User: The target is a plasmid stabilization system protein from Myxococcaceae.

Target sequence: MSPVHLHPDALQEAQTTVEWYEDKREGLGIEFLAELRRSVEAISANPRVAPLWPGAQAKAAGIHRFHMERFPFVLPYVVVGEQVTLLAIAHERRRPMYWQRRALAASHH

Starting minibinder: MKKIEELSDEELLKAAEELLELIKNGKPSDPPEIDINGIILDKKDFTIASENIGFFISAVPYSAQVALTKEVLKIILKRQKR

The predicted pose of the binder on its target:
């Protein structure tokens, strides 16, 4: 399985989302974390199987798109060598590709 | 009345690292109350952490494991009755 690293901004988004769901209903943030875990495990098992993000810039940057199953979030990520970097935990209603600059930081090494 | 967010980030991080190590070293079938750096976790609290973090141990690097454990710990502390 490929190691998965969360971009600091993606980790912050996970933290914020967990808090938001816990404010909605006790235990819902824990359910979100469990589904995030399943998503990360699926990515780690087959990091290059998920489709590339649409658009010429995103495809050229090698950005993959994974949809969470039970929550309305998408997980853009890149693969550099053997490492996966999760760029965002993006709610489907957020401005498209607001996380795009994070891909530059992840690949600059 | 002590809010979790009033703890320093260093204190939370250290507690998360200790909790993560307890999860990695195995869980007793009926764990007692656990003292993690002055934070008391009961059986229910430890079960919540173990169920949600233990699986990540095999799938993400250590720094992400610690960060996610810190988030679960914050949830647990907010839900403790005071």
């Amino acid at each position: 399985m490929s190691p998965v690293h969360l971009h600091p901004d993606a980790l912050q988004e996970a933290q914020t989302t967990v808090e938001w769901y816990e404010d909605k209903r006790e235990g819902l943030g824990i359910e979100f974390l469990a589904e995030l875990r399943r998503s990360v495990e699926a990515i780690s098992a087959n990091p290059r199987v998920a489709p590339l993000w649409p658009g010429a810039q995103a495809k050229a940057a090698g950005i993959h798109r994974f949809h969470m199953e039970r929550f309305p979030f998408v997980l853009p990520y890149v693969v550099v060598g053997e490492q996966v970097t999760l760029l965002a935990i993006a709610h489907e209603r957020r401005r498209p590709m607001y996380w795009q600059r994070r891909a530059l930081a992840a690949s600059h090494h | 009345m002590k809010k979790i967010e009033e703890l320093s980030d260093e204190e939370l991080l250290k507690a998360a690292e200790e909790l993560l190590e307890l999860i990695k070293n195995g869980k007793p079938s009926d764990p007692p109350e656990i003292d993690i750096n002055g934070i008391i976790l009961d059986k229910k609290d430890f079960t919540i952490a173990s169920e949600n973090i233990g699986f990540f141990i095999s799938a993400v690097p250590y720094s992400a494991q610690v960060a996610l454990t810190k988030e679960v710990l914050k949830i647990i502390l907010k839900r403790q009755k005071r």

Reply: All structures and binding outcomes here are computed predictions, and none is an experimental measurement.

User: What does the binder mutation E71I do?

Reply: It is predicted to improve binding and is kept. The starting design cannot be placed reliably on the target, whereas I71, in the binder's third helix, rests against target Q15 and V18. A branched hydrocarbon probably suits this helical surface better than a charged group.

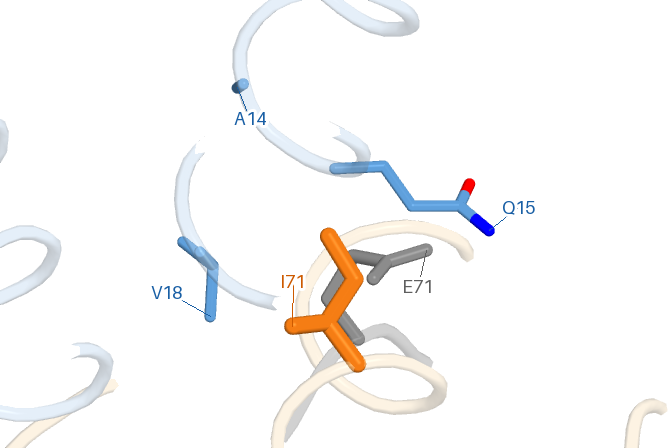
E71I near target A14, Q15 and V18, with the old side chain gray, the new one orange and target residues blue. In every panel, a dashed line is a polar contact in that particular model; the text goes by what most predictions agree on, which may be fewer bonds.

User: What about I71F at the same position?

Reply: Predicted affinity is lower, so I71 stays. The model is again unsure where the binder sits, which suggests that a rigid aromatic ring fits poorly where isoleucine meets target Q15 and V18.

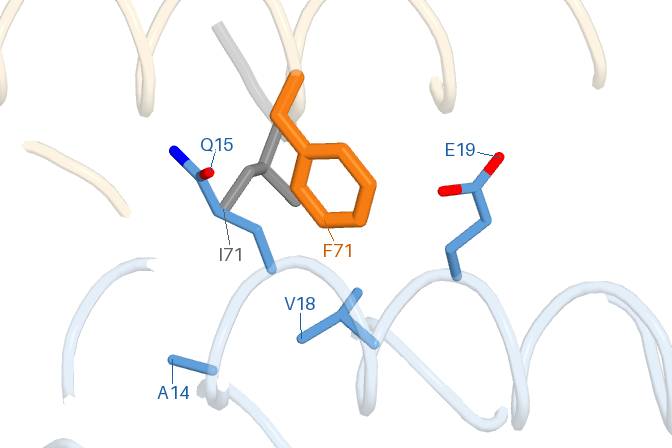
I71F with target A14, Q15, V18 and E19.

User: How does F55P, in the second helix, fare?

Reply: It is predicted to strengthen binding greatly and joins the best design so far. F55 touches target R37 and E41, while P55 touches only R37, and binder F56 loses target V40. These losses do not explain the gain. Proline may help by removing bulk or constraining the backbone.

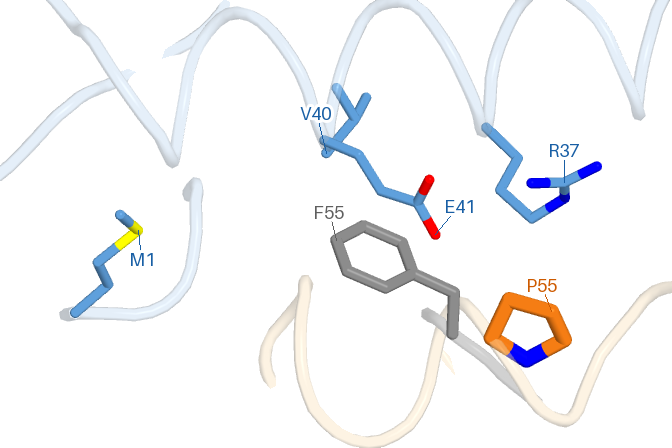
F55P with target M1, R37, V40 and E41.

User: What happens with R79Q, in the third helix?

Reply: This mutation is predicted to impair binding and is dropped. R79 forms salt bridges with target E22 and E26. Neutral glutamine still lies against E26 but cannot pair charges, the likely cost beside this acidic patch.

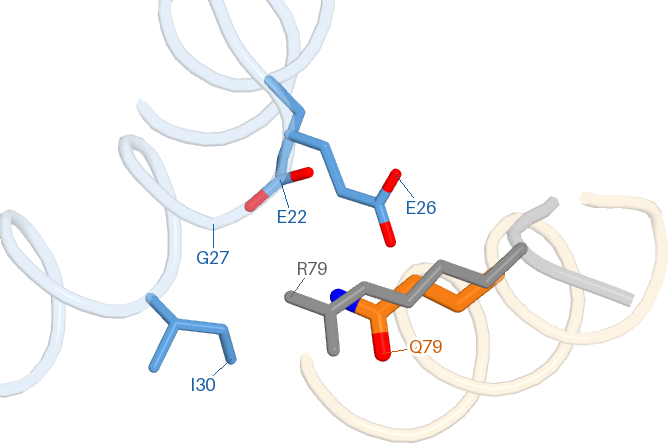
R79Q with target E22, E26, G27 and I30.

User: And A59I, in the loop between those helices?

Reply: It is predicted to be advantageous and is carried forward. Both residues make a backbone-to-backbone hydrogen bond with V4 on a target strand. Isoleucine also reaches target V40 and E41, plausibly covering surface that alanine leaves open.

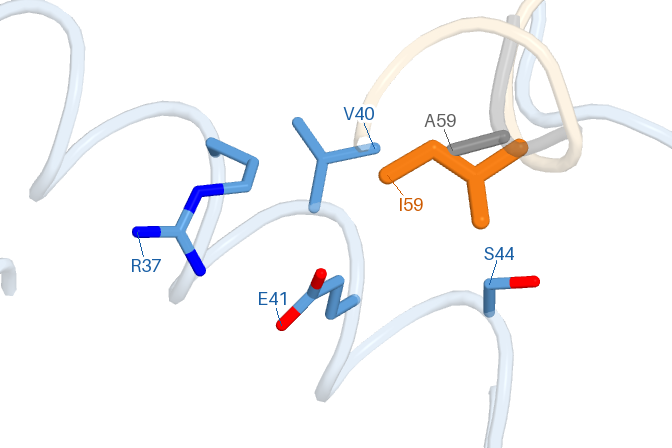
A59I with target R37, V40, E41 and S44.

User: What does P61I do in that loop?

Reply: It is predicted to be severely damaging, so P61 stays. Proline sits against target H5, and without it the binder's placement becomes uncertain. Its ring may hold the loop in a shape that matches the target strand.

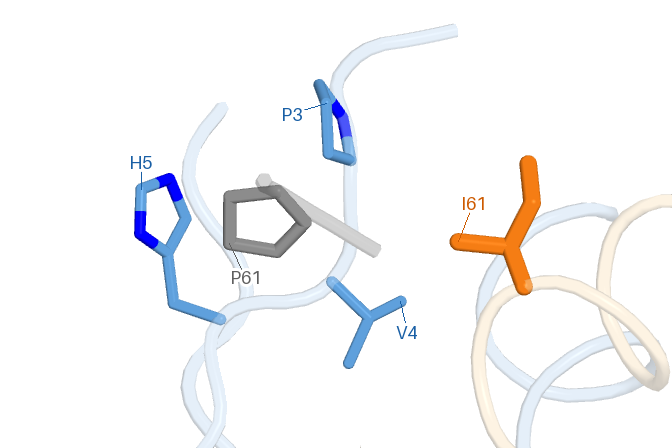
P61I, with the variant laid onto the earlier design's pose, beside target P3, V4 and H5.

User: The next step combines E51D, F56L and V60M. What is the result?

Reply: Predicted affinity is about the same, and the set is not kept. Unlike E51, D51 hydrogen bonds to target R37 through its backbone. L56 retains R37 and trades target L33 for V40, while M60 touches target L6 as valine does. Nearby, binder I48 gains target I30 and binder I59 loses V40. Gains and losses may cancel, but the individual effects cannot be separated.

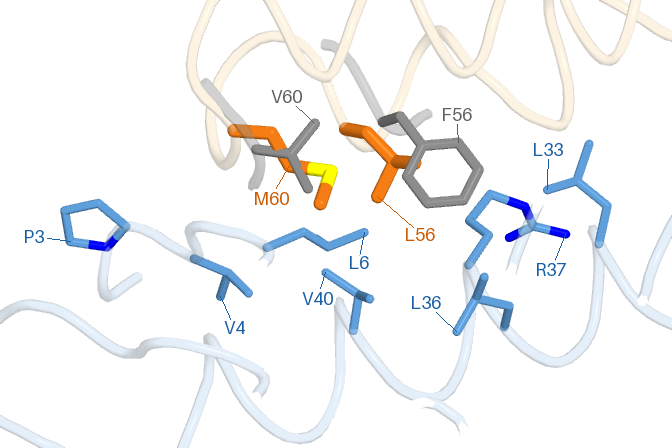
F56L and V60M with target V4, L6, L33, R37 and V40.

User: What about V60M with I71N and R79M?

Reply: Together they are predicted to weaken binding sharply, and all are discarded. M60 adds target V40 to its L6 contact. N71 hydrogen bonds to the backbone of target Q15 but loses A14, and M79 gives up the salt bridges to target E22 and E26. Lost hydrophobic cover and charge pairing could both matter, though this step singles out no mutation.

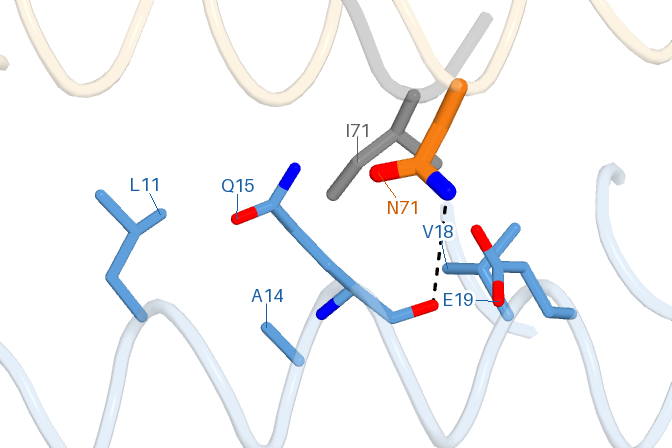
I71N with target L11, A14, Q15, V18 and E19.

User: And V60M by itself?

Reply: Predicted affinity is much lower, so V60 remains. Methionine again reaches target L6 and V40, but binder N52, A64 and I71 lose target I30, L11 and A14, respectively. The longer side chain may shift the binder's seating. Its tolerance alongside E51D and F56L suggests that the cost depends on its neighbors.

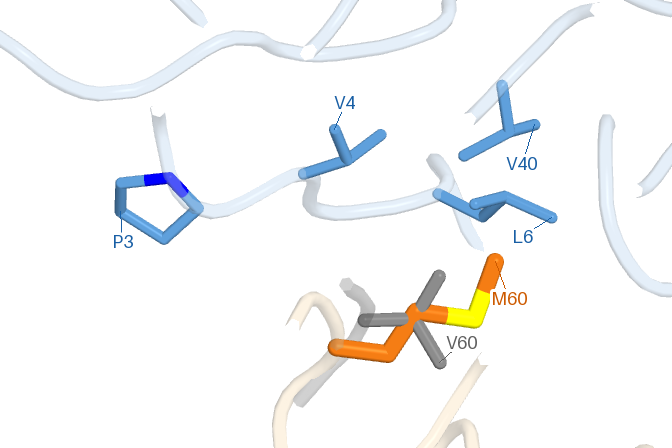
V60M with target P3, V4, L6 and V40.

User: How does F56K turn out?

Reply: It is predicted to impair binding heavily and is rejected. F56 lies against target L33 and R37, whereas lysine touches E41 instead. Binder P55, V60 and I71 also lose contacts. Since leucine is accommodated here in combination, the position seems to need a hydrophobic side chain, though not necessarily a ring.

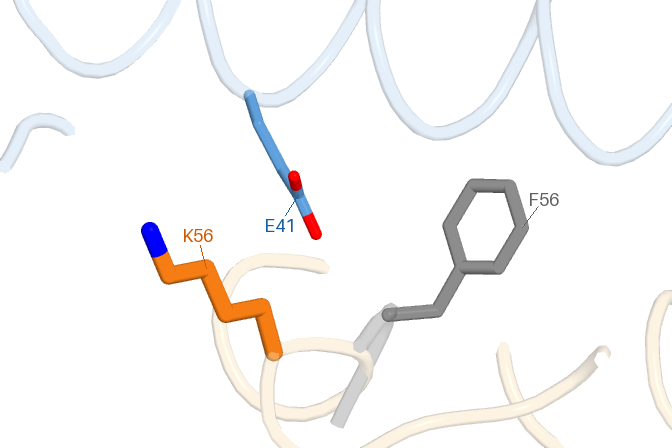
F56K beside target E41, with the old binder laid onto the new pose.

User: What do I59M, L68F and I75V do together?

Reply: They are predicted to be tolerated, with no clear gain, and are not adopted. M59 keeps isoleucine's contacts and adds target R37. In the third helix, L68 only grazes target L33, while F68 nestles among L6, L11, L33 and L36. The shorter V75 retains target E22 and I30 but loses V18. Extra contact in one place may offset losses elsewhere.

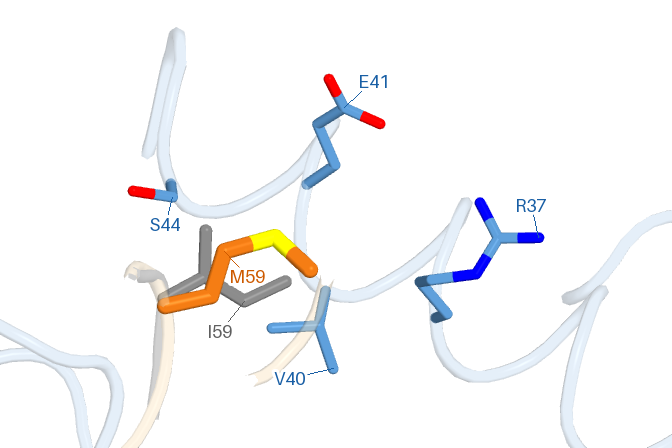
I59M with target R37, V40, E41 and S44.

User: What about I59R?

Reply: It is predicted to weaken binding, so I59 stays. The backbone bond to target V4 and the contact with E41 survive, but V40 is lost and no salt bridge appears. A nonpolar side chain probably suits this spot better.

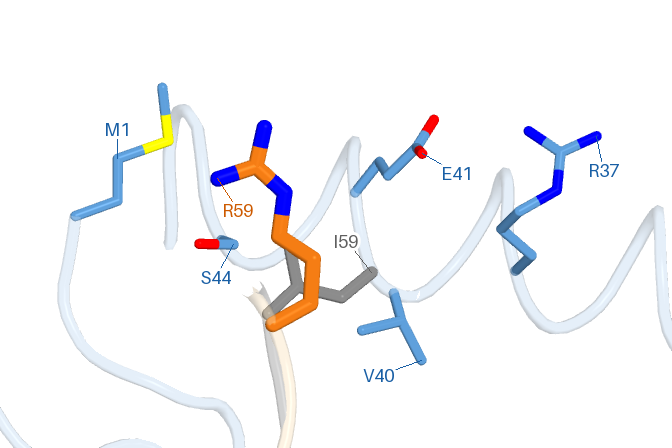
I59R with target M1, R37, V40, E41 and S44.

User: What does N52I do in the second helix?

Reply: Predicted affinity is essentially unchanged, and N52 stays in the best design so far. Isoleucine adds target L33 to asparagine's I30 contact. However, binder F56 loses L33 and binder R79 loses its salt bridge to target E22, perhaps canceling the benefit.

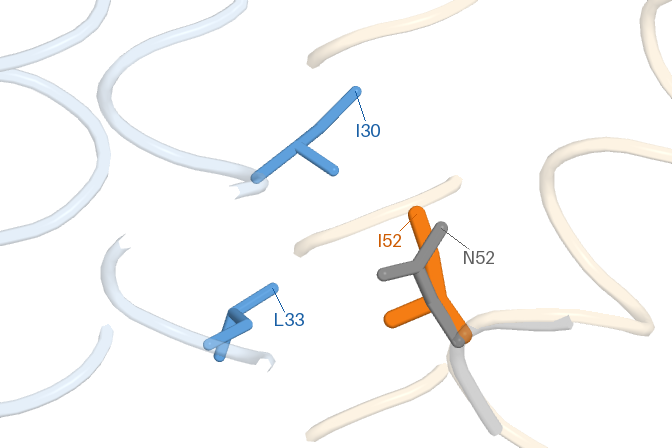
N52I with target I30 and L33.

User: And N52I together with F56L and R79H?

Reply: This combination is predicted to improve binding, and all three are kept. I52 covers target I30 and L33, while L56 moves from L33 to V40 and retains R37. H79 replaces arginine's salt bridges with a hydrogen bond to target E22 and still touches E26. Binder I48, E51 and P55 gain contacts as well. I52 and L56 may share the hydrophobic surface well, but no single mutation can take the credit.

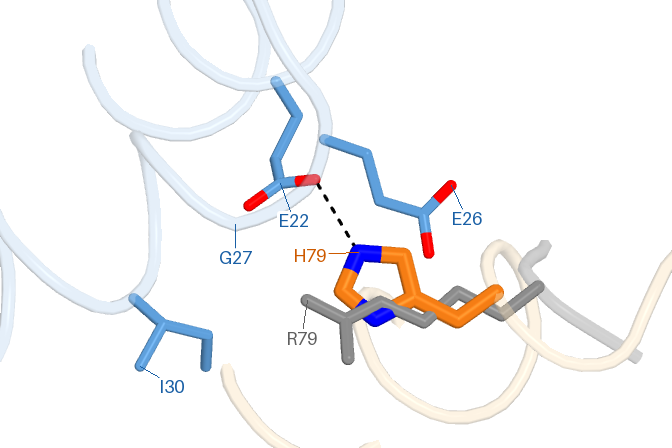
R79H with target E22, E26, G27 and I30.

User: How does A64N, in the third helix, fare?

Reply: It is predicted to be tolerated without benefit, so A64 remains. Alanine only brushes target L6 and L11. Asparagine leans on L6 and hydrogen bonds to its backbone, but binder V60 loses L6, so the change may amount to an even trade.

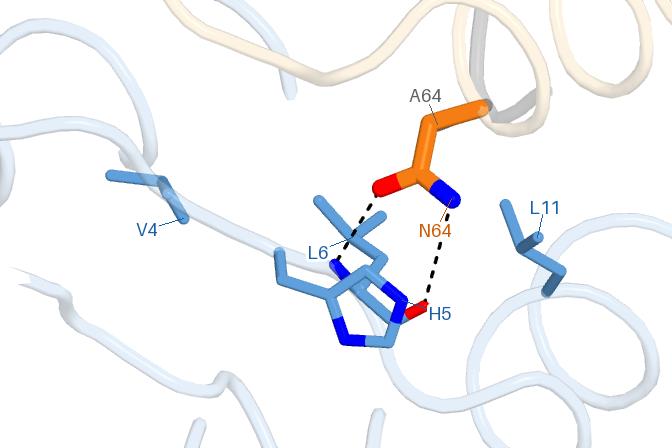
A64N with target V4, H5, L6 and L11.

User: What does the charge reversal E51K do?

Reply: It leaves predicted affinity about level and is not kept. Either residue bonds to target R37 through its own backbone, which may be why the charge matters little. A new salt bridge between binder R82 and target E26 brings no evident gain.

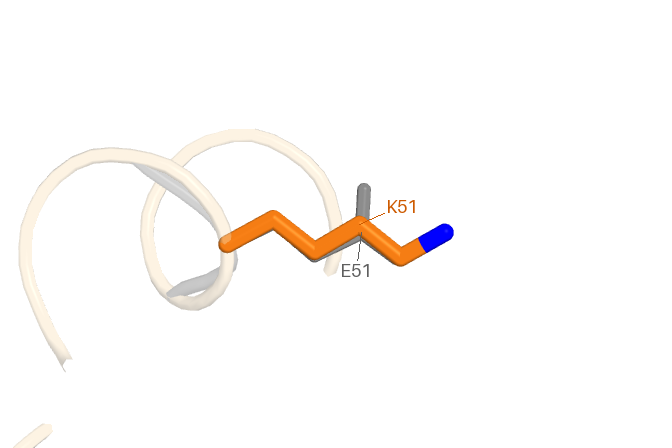
E51K, with no target residue close enough to be drawn.

User: Which design is best overall, and what does this target want from a binder?

Reply: The best design carries N52I, F55P, F56L, A59I, E71I and R79H. Its interface is modeled with confidence, and its predicted affinity is far higher than that of the starting design.

Final sequence: MKKIEELSDEELLKAAEELLELIKNGKPSDPPEIDINGIILDKKDFTIASEIIGPLISIVPYSAQVALTKIVLKIILKHQKR

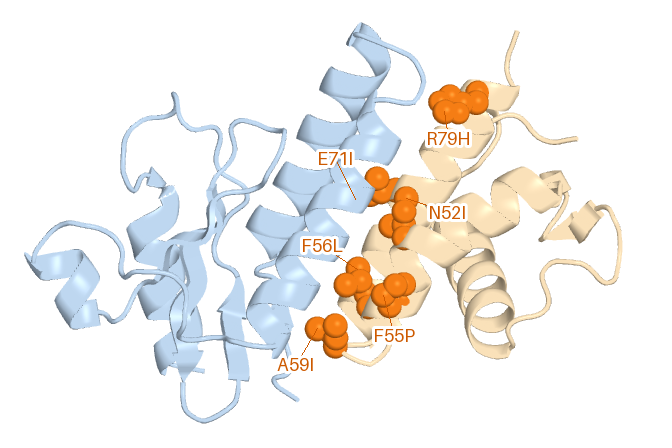
The whole final complex, with the target pale blue, the binder pale orange and side chains that differ from the start as orange spheres.

The predictions favor a largely hydrophobic contact surface with polar edges. In the binder's second helix, I48, I52 and L56 cover target I30, L33 and V40, with compact P55 beside target R37 and E41. In the loop, nonpolar I59 makes a backbone bond to target V4, V60 meets target V4 and L6, and P61 rests on target H5.

In the third helix, the predictions favor isoleucine at 71, against target A14, Q15 and V18, flanked by A67 and L68 on target L11 and by I75 on target V18, E22 and I30. Binder K74 and K78 pair with target E19 and D23. Position 79 appears to suit a side chain that bonds to target E22, either arginine or, alongside I52 and L56, histidine.

The predictions argue against glutamate or phenylalanine at 71, phenylalanine at 55, lysine at 56, arginine at 59, methionine alone at 60, isoleucine at 61 and glutamine at 79. Positions 51 and 64 appear more forgiving, and added contacts do not by themselves guarantee higher predicted affinity.